# Designing a minibinder for TsaE

A phenylalanine offers its aromatic ring from a loop of the target, the tRNA threonylcarbamoyladenosine biosynthesis protein TsaE from an unclassified Geomicrobium. The binder is a helical protein of 83 residues. All structures and outcomes here are computed, not measured.

Target: MREYEILTNDTEETMRLGEQLGQVAKPGDVYTLDGDLGAGKTHFSKGFGKGLGVQGNINSPTFTIIKEYKGRLPFYHIDAYRLDESDEEDLGLSEFVDGDGVTVIEWPSRLSVPLPENTVHITLQRLGEQERRLQIKTNALHYTSVLEVYE

Starting binder: QRRERELLKHFAEKLLENNDDLSGDEKQEAVRKLMENPDLFKRFGAKAREAYRLSQQEDIDEALLERTQQEAVDILRDFVAQQ

Predicted complex (target, then binder):
Amino acid sequence: MREYEILTNDTEETMRLGEQLGQVAKPGDVYTLDGDLGAGKTHFSKGFGKGLGVQGNINSPTFTIIKEYKGRLPFYHIDAYRLDESDEEDLGLSEFVDGDGVTVIEWPSRLSVPLPENTVHITLQRLGEQERRLQIKTNALHYTSVLEVYE
Amino acid sequence: QRRERELLKHFAEKLLENNDDLSGDEKQEAVRKLMENPDLFKRFGAKAREAYRLSQQEDIDEALLERTQQEAVDILRDFVAQQ
């Protein structure tokens, strides 16, 4: 498990980090995204989707559990806050996690489905008005060239 | 009851998170005021439930849903701006 700490100075830098990661994402990749309100989760996700080539606006799900987008890969944005066991079965969440798309999951502690070992775990923290800290933990080697730039 | 309050708080956070016009501090203040003020909570709650019902329709009116979501955000933003 490699760990990275990345400091961004503004929203554009946070979005650009997401974009760089989205540009190299592979089928089956899973991200978990944690952070308080205003920590930059939506800006990161917008950048990530841009990196995948998604057209149009990307917003975190509000009243639904999953939003789907299409870039060079299917992109699934999940807010697990409201999930129960019946929802996991009805939505087929194991199919998204084991599938050929890329999945970003908010509130991953609500899931009962095991996540892949190479899941990218991201925690965002506000340091100031626009300054953020991203802590990124992953075994996925294909992100190394992006993440090492920030070491 | 407690679950219902936490769910409404969650909806407020998600709606605010998708808003680009407010700073992170303003968003956190709006949620804090929402949870402290019963009248604000009731007003926001009514609009958020309206948006929720729209989102659950089989054939969603996307423009109406987006407008209703913005109205819910505006309730919070306007309250914070008055003070």
């Amino acid at each position: 498990m490699r760990e990275y700490e990345i400091l961004t100075n503004d929203t554009e830098e946070t979005m650009r980090l997401g974009e760089q990661l989205g540009q190299v994402a592979k089928p089956g990749d899973v991200y978990t995204l944690d952070g308080d309100l205003g920590a930059g989760k939506t800006h990161f996700s917008k950048g990530f989707g841009k990196g995948l080539g998604v057209q149009g606006n990307i917003n975190s799900p509000t009243f639904t559990i999953i939003k789907e987008y299409k870039g060079r890969l299917p992109f699934y944005h999940i807010d697990a806050y409201r999930l129960d066991e019946s929802d996991e079965e009805d939505l087929g969440l194991s199919e998204f996690v084991d599938g050929d798309g890329v999945t970003v999951i908010e509130w991953p502690s609500r899931l009962s489905v095991p996540l892949p070992e190479n899941t990218v775990h991201i925690t965002l923290q506000r340091l100031g008005e626009q300054e953020r800290r991203l802590q990124i933990k992953t075994n996925a080697l294909h992100y190394t060239s992006v993440l090492e730039v920030y070491e | 009851q407690r679950r219902e309050r936490e769910l409404l708080k969650h909806f407020a956070e998600k709606l605010l998170e998708n808003n680009d016009d407010l700073s992170g501090d303003e968003k956190q203040e709006a949620v804090r005021k929402l949870m402290e003020n019963p009248d604000l909570f009731k007003r926001f709650g009514a609009k958020a439930r309206e948006a929720y019902r729209l989102s659950q329709q089989e054939d969603i009116d996307e423009a109406l849903l987006e407008r209703t979501q913005q109205e819910a955000v505006d309730i919070l933003r306007d309250f914070v701006a008055q003070q």

The binder's first helix runs past target Leu37, Thr62, Asp79 and Arg82. Its second meets target Leu37 and Arg126, while its first, third and fourth surround that phenylalanine, Phe63. Every substitution is in the binder, and each variant is built from and compared with the working design, the best so far.

## Leu7 to Ile, Glu17 to Val

Problem: Would this pair make predicted binding worse or better?

Solution: Far worse. In the starting binder's first helix, Leu7 rests against target Arg82, and Glu17 forms a salt bridge with target Lys41. Valine cannot keep that bridge, and both replacements are beta-branched, which helices tend to disfavor. Either effect could contribute, but the variant has no reliable pose to inspect.

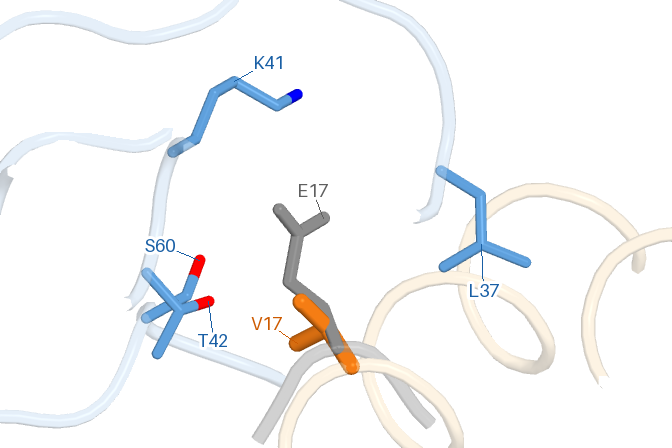
Glu17 to Val near target Leu37 and Lys41, with the old side chain gray, the new orange and target residues blue. Throughout, dashed lines are the polar contacts of just the one model drawn; the text counts only contacts that most of the models share.

## Glu17 to Asp, Ser55 to Ala

Problem: Say what these substitutions do to predicted affinity.

Solution: They raise it. Binder Asp17 trades the bridge to target Lys41 for hydrogen bonds to Thr42 and the Gly38 backbone, and no longer crowds the negative Glu106. The shorter acid plausibly fits better. In the binder's third helix, Ala55 eases away from target Phe63, whose backbone gains a hydrogen bond from binder Gln56. Both substitutions are carried forward.

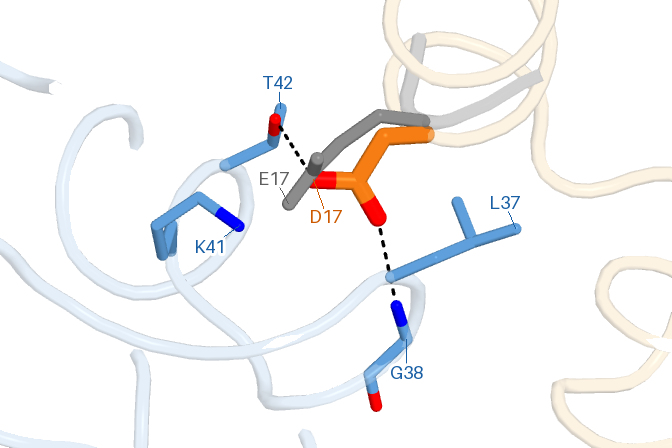
Glu17 to Asp beside target Leu37, Gly38, Lys41 and Thr42.

## Glu6 to Asn, Leu16 to Val

Problem: Categorise this pair's expected effect: affinity-enhancing, affinity-reducing or affinity-neutral.

Solution: Roughly affinity-neutral. Binder position 6 only grazes target Tyr81 with either side chain, and Val16 gives up a faint contact with target Leu37. Both first-helix positions seem peripheral, and neither substitution is kept.

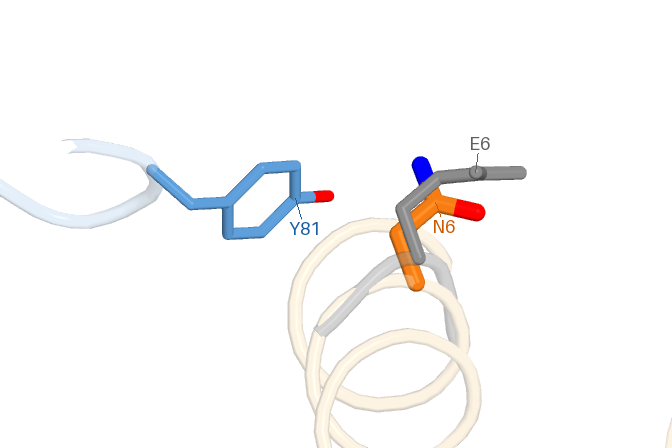
Glu6 to Asn beside target Tyr81.

## Phe11 to Val, Lys14 to Gln, Asp17 to Gln, Asp20 to Asn

Problem: Check whether this variant is predicted to be a stronger partner than the working design.

Solution: No, a weaker one. Binder Gln14 hydrogen-bonds to target Asp79 but lacks lysine's salt bridges to Asp79 and Glu106. The binder's Val11 loses target Thr62, and its loop residue Asn20 loses a hydrogen bond to target His43. New hydrogen bonds from binder Gln17 apparently do not compensate.

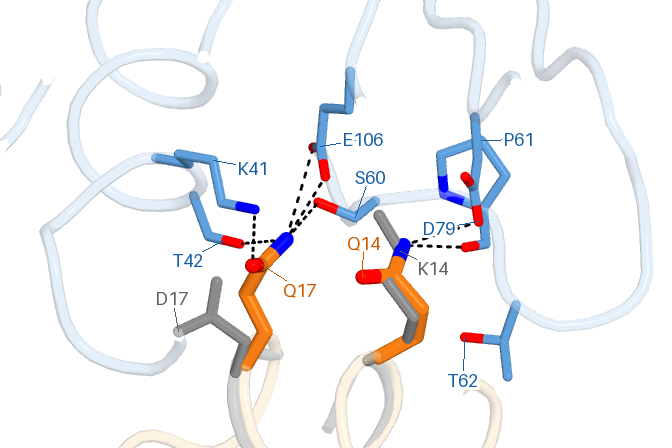
Lys14 to Gln and Asp17 to Gln among target Lys41, Thr42, Asp79 and Glu106.

## Lys14 to Ala, Gly24 to Ser

Problem: Would modelled binding be worse or better with these substitutions?

Solution: Worse. Binder Ala14 still touches target Thr62 but cannot reach Ser60, Asp79 or Glu106. Ser24, in the binder's second helix, gains contacts with target Arg126, Glu129 and Arg132. Leaving the target's two acids without their lysine probably outweighs that gain.

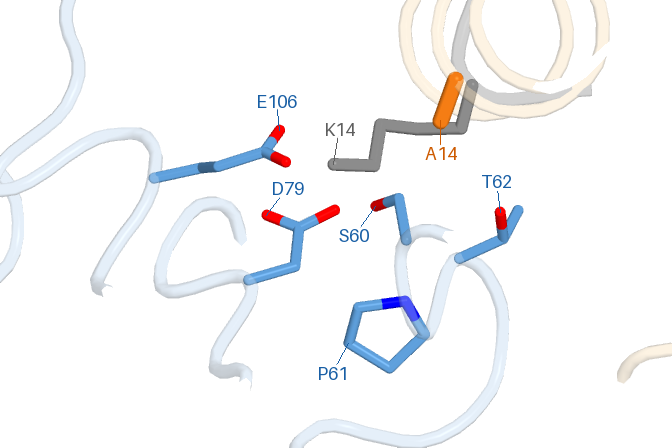
Lys14 to Ala near target Ser60, Thr62, Asp79 and Glu106.

## Leu7 to Pro, Phe11 to Gln, Asp17 to Pro, Tyr52 to Leu

Problem: What does this set do to computed affinity?

Solution: It lowers it sharply, leaving no dependable pose. Proline lacks the backbone hydrogen that a helix needs, so two of them may distort the binder's first helix. Pro17 also removes the carboxylate that bonded to target Gly38 and Thr42. The other substitutions, both beside target Phe63, cannot be judged separately.

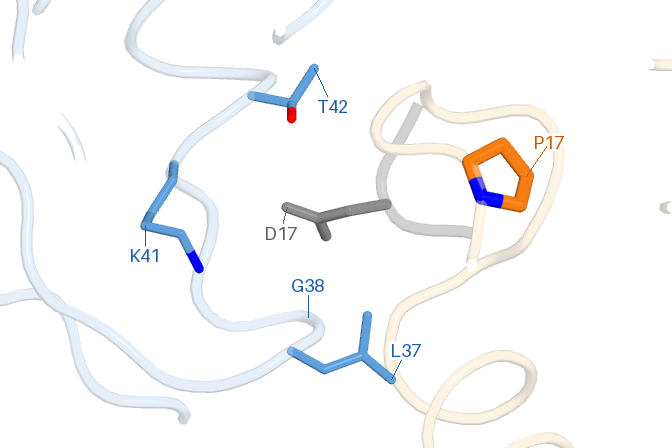
Asp17 to Pro, laid onto the earlier design's pose, near target Gly38 and Thr42.

## Leu7 to Phe, Asp17 to Glu, Asp25 to Asn, Ala55 to Val

Problem: Classify the prediction for this set: affinity-enhancing, affinity-reducing or affinity-neutral.

Solution: Strongly affinity-reducing, with the binder's placement uncertain. Its Glu17 restores the longer acid that sat near target Glu106, and its Asn25 removes the charge paired with target Arg126. Added bulk beside target Arg82 and Phe63 may also contribute.

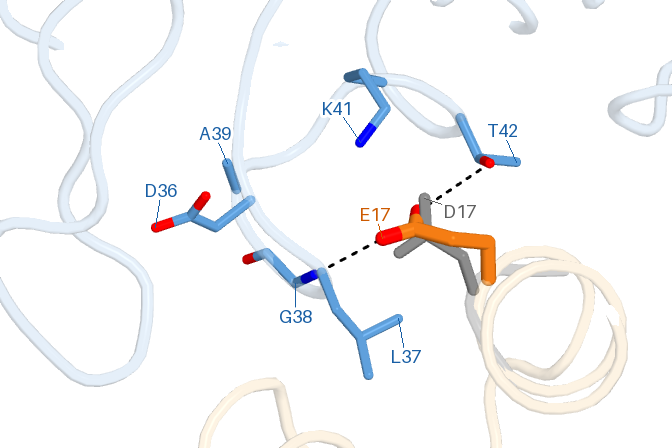
Asp17 to Glu near target Leu37, Gly38, Lys41 and Thr42.

## Leu7 to Tyr, Ala55 to Ser

Problem: Could you check whether this pair gives the target a stronger predicted partner?

Solution: No, a weaker one. Binder Tyr7 reaches target Tyr81 as well as Arg82, and binder Ser55 lies against target Phe63 again. However, Phe63 loses its contact with binder Leu15 and its hydrogen bond from binder Gln56, which may matter more than the added packing.

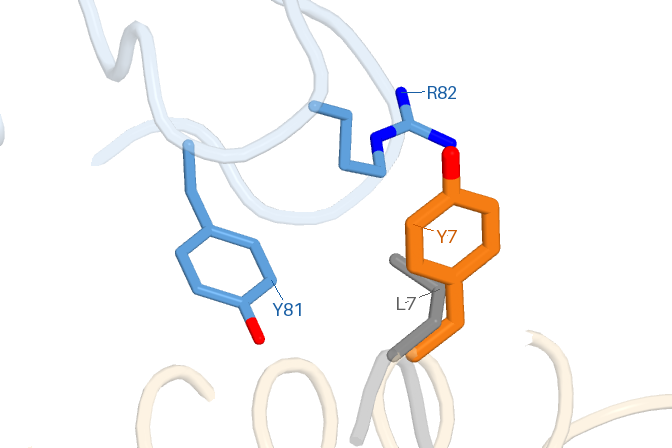
Leu7 to Tyr beside target Tyr81 and Arg82.

## Leu7 to Met, Phe11 to His, Leu15 to Lys, Gln28 to Phe

Problem: Hypothetically, would these substitutions make binding worse or better?

Solution: Far worse, by prediction, and no trustworthy pose emerges. Binder Phe11 and Leu15 cover target Thr62 and Phe63, so a charged lysine there could be costly to bury. The accompanying changes near target Arg82 and Leu37 prevent a firm attribution.

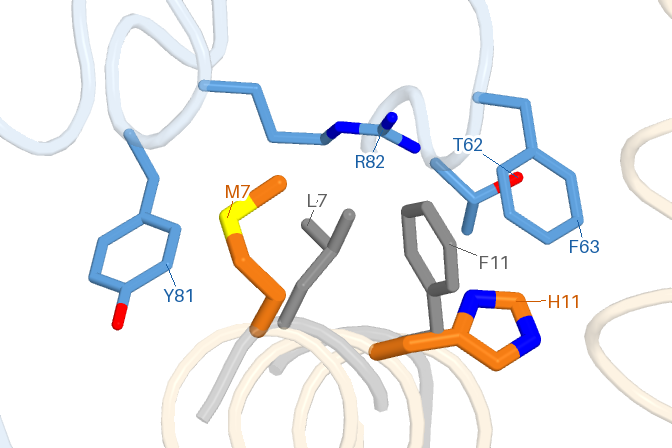
Phe11 to His and Leu7 to Met near target Thr62, Phe63, Tyr81 and Arg82.

## Leu7 to Ile, Glu13 to Lys, Lys14 to Leu, Leu16 to Tyr

Problem: Say how these first-helix substitutions affect expected affinity.

Solution: They lower it greatly, and the binder cannot be placed reliably. Its Leu14 offers only hydrocarbon to target Asp79 and Glu106, a likely penalty. Binder positions 13 and 16, beside target Leu37, and position 7, beside target Arg82, may share the blame.

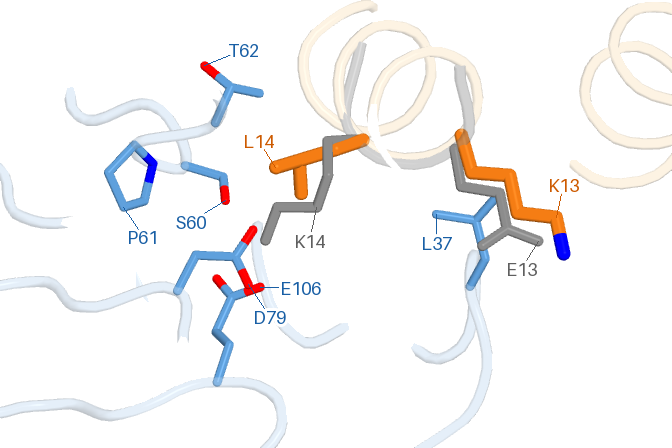
Lys14 to Leu and Glu13 to Lys near target Leu37, Asp79 and Glu106.

## Leu7 to Phe, His10 to Phe

Problem: Is this pair modelled as affinity-enhancing, affinity-reducing or affinity-neutral?

Solution: Strongly affinity-reducing, without a convincing pose. Binder His10 nestles against target Tyr81 and Trp107 while hydrogen-bonding to Asp79. Phenylalanine keeps a ring but cannot make that bond, and a second ring one helical turn away may add crowding.

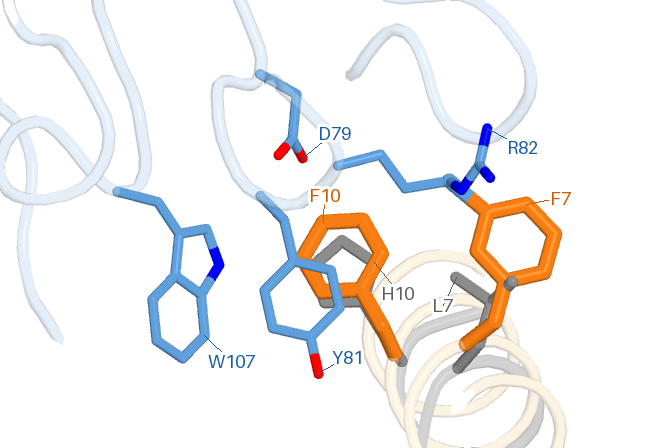
His10 to Phe and Leu7 to Phe near target Asp79, Tyr81, Arg82 and Trp107.

## His10 to Lys, Asp25 to His, Gln56 to Ile, Gln69 to Tyr

Problem: Check whether this set yields a stronger computed partner.

Solution: No, a much weaker one, whose pose is unresolved. The binder gives up its ring against target Tyr81 and Trp107, its acid facing Arg126 and its amide bonded to the Phe63 backbone. Its fourth helix also gains bulk beside Phe63. Any of these could matter.

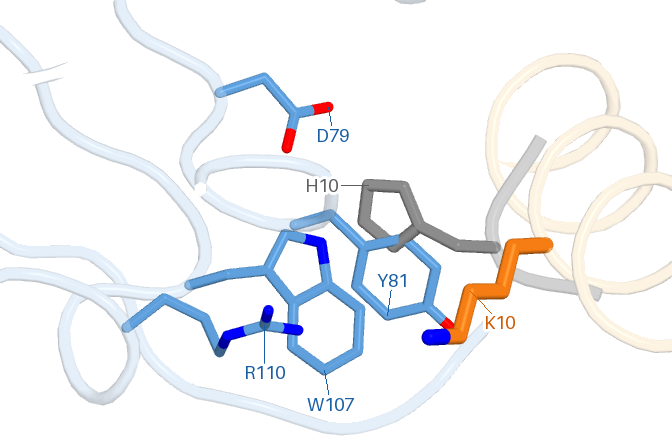
His10 to Lys near target Asp79, Tyr81 and Trp107.

## Leu7 to Phe, Tyr52 to Leu

Problem: Would this pair leave predicted binding worse or better?

Solution: Worse. Binder Phe7 adds contact with target Tyr81, and binder Leu52 still meets target Phe63, but the hydrogen bond from binder Gln56 disappears. This echoes the Tyr7 variant, hinting that a ring at position 7 shifts the binder unfavorably, though neither variant isolates it.

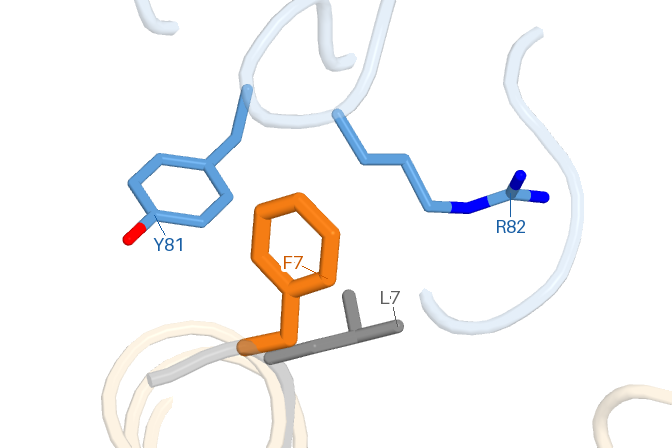
Leu7 to Phe beside target Tyr81 and Arg82.

## Leu15 to Ile, Asn18 to Val, Asp25 to Gln, Lys27 to Arg

Problem: What do these substitutions do to modelled affinity?

Solution: They lower it steeply, and the bound arrangement is doubtful. Binder Asn18 hydrogen-bonds to target Thr62 and the Ser60 backbone, which valine's side chain cannot do, and binder Gln25 has no charge for target Arg126. These losses are plausible causes, although the milder changes beside target Phe63 and Leu37 could also count.

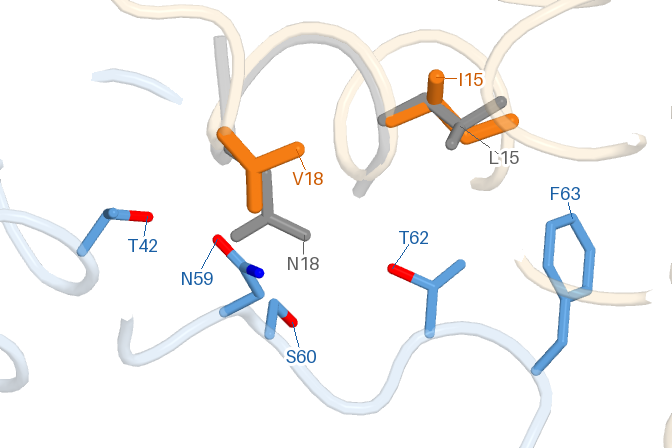
Asn18 to Val and Leu15 to Ile near target Asn59, Ser60, Thr62 and Phe63.

## Glu6 to Asp, His10 to Arg, Lys14 to Met, Ala48 to Glu

Problem: Categorise this set's predicted effect on affinity: enhancing, reducing or neutral.

Solution: Strongly reducing, with no credible pose. Both binder residues that engage target Asp79 are replaced, His10 by a longer side chain and Lys14 by an uncharged one, which may undo that polar network. Binder Glu48 also brings charge near target Phe63.

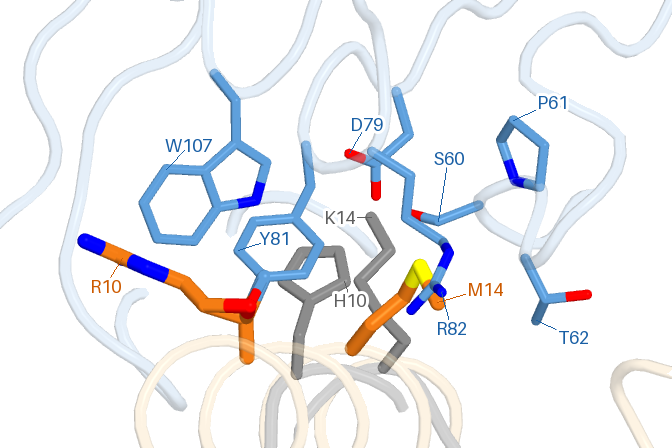
Lys14 to Met and His10 to Arg near target Ser60, Asp79, Tyr81 and Trp107.

## Glu6 to Pro, Gln69 to Arg

Problem: Is this variant expected to be a stronger partner than the working design?

Solution: No, a weaker one. Binder Pro6 gains a backbone hydrogen bond to target Tyr81, and binder Arg69 touches target Phe63 as glutamine did. The contacts do not explain the decline; helix strain or the more positive charge might.

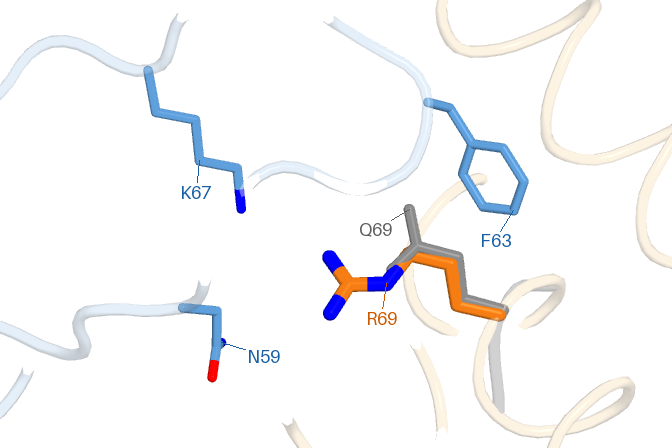
Gln69 to Arg near target Asn59, Phe63 and Lys67.

## Leu15 to Tyr, Asp17 to Phe, Lys27 to Trp, Ala51 to Ile

Problem: Would computed binding become worse or better with this set?

Solution: Far worse, and no clear pose remains. Every replacement is larger, possibly overfilling the space around target Leu37 and Phe63. Binder Phe17 also cannot reproduce aspartate's hydrogen bonds to target Gly38 and Thr42.

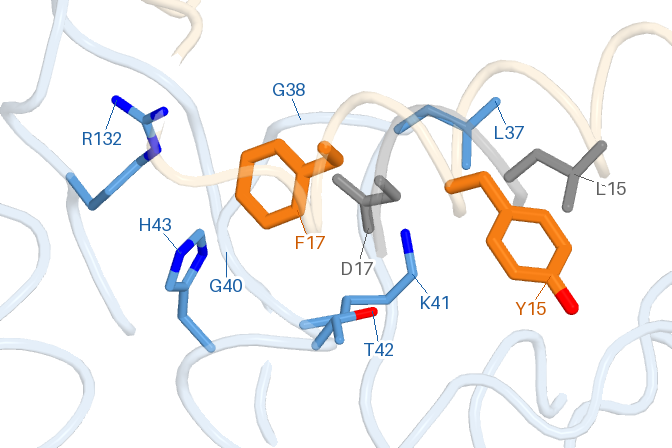
Asp17 to Phe and Leu15 to Tyr with target Leu37, Gly38, Lys41 and Thr42.

## Phe11 to Gln, Gln69 to Glu

Problem: Say what this pair does to predicted affinity.

Solution: It raises it. Binder Gln11 keeps phenylalanine's contacts with target Thr62 and Phe63, so a ring seems unnecessary there, and binder Glu69 stays against Phe63. Binder Asn18 switches a hydrogen bond from target Thr62 to Thr42, while Phe63 gains binder Ala48 and loses binder Tyr52. These exchanges do not clearly explain the gain. Both substitutions are carried forward, including the Gln11 that earlier fared badly alongside prolines.

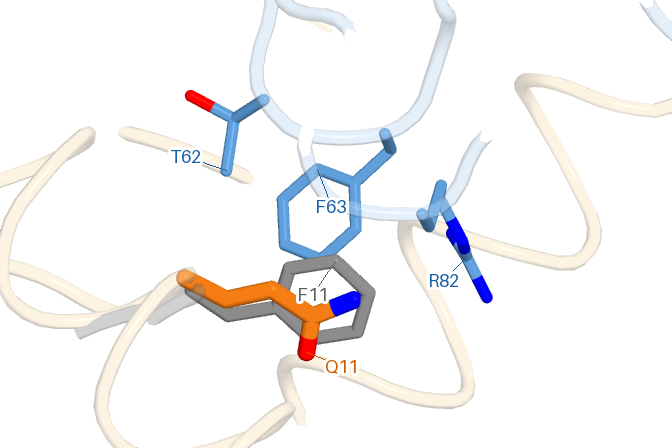
Phe11 to Gln beside target Thr62, Phe63 and Arg82.

## Lys9 to Glu, Gly24 to Asp, Gln28 to Phe, Pro38 to Glu

Problem: Categorise this set's expected effect: affinity-enhancing, affinity-reducing or affinity-neutral.

Solution: Affinity-enhancing. Two second-helix positions that only skimmed the target now engage it: Asp24 forms salt bridges with target Arg126 and Arg132, and Phe28 lies against target Leu37 and Arg126. This probably outweighs the binder's lost Asp25 bridge to target Arg126 and Lys27 contact with target Leu37. Binder positions 9 and 38 make no lasting contact before or after, though indirect effects are possible. All four are carried forward.

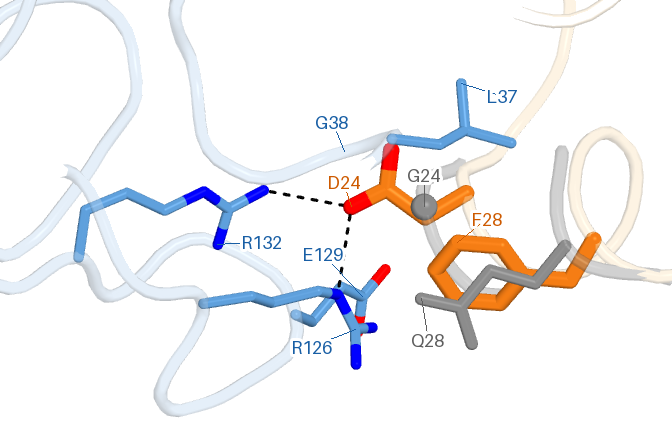
Gly24 to Asp and Gln28 to Phe near target Leu37, Arg126 and Arg132.

## What the target wants from a binder

That variant is the best overall, with predicted binding far better than the start and a confidently modelled interface. It carries Glu9, Gln11, Asp17, Asp24, Phe28, Glu38, Ala55 and Glu69.

Final binder: QRRERELLEHQAEKLLDNNDDLSDDEKFEAVRKLMENEDLFKRFGAKAREAYRLAQQEDIDEALLERTEQEAVDILRDFVAQQ

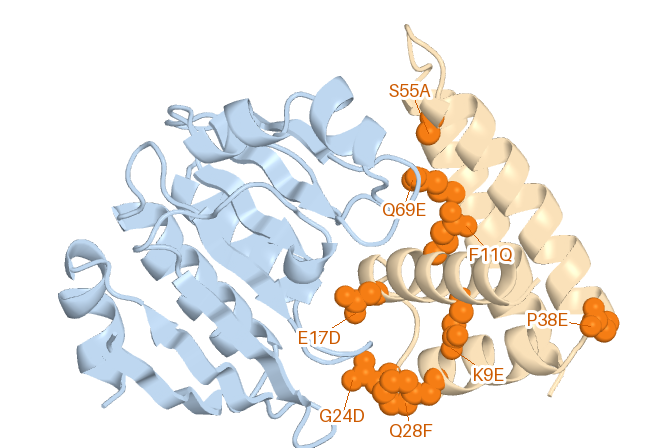
The final complex, with the target pale blue, the binder pale orange and side chains that differ from the start as orange spheres.

Substitutions always came in groups, so individual preferences are inferences. Along the binder's first helix, the predictions favor a polar ring, His10, at target Asp79, Tyr81 and Trp107, and a positive Lys14 between target Asp79 and Glu106. They also favor a short acid, Asp17, at target Gly38 and Thr42, and an amide, Asn18, at target Ser60. Leucines at binder positions 7 and 15 supply the packing.

Around target Phe63, the favored binder has small alanines at 48, 51 and 55, Gln11 and Glu69 alongside, and Gln56 bonding to the backbone. Its second helix offers an acid at 24 to target Arg126 and Arg132, and an aromatic ring at 28 to target Leu37.

The predictions argue against replacing binder Leu7, His10 or Lys14, putting proline in the first helix, or adding bulk around target Phe63.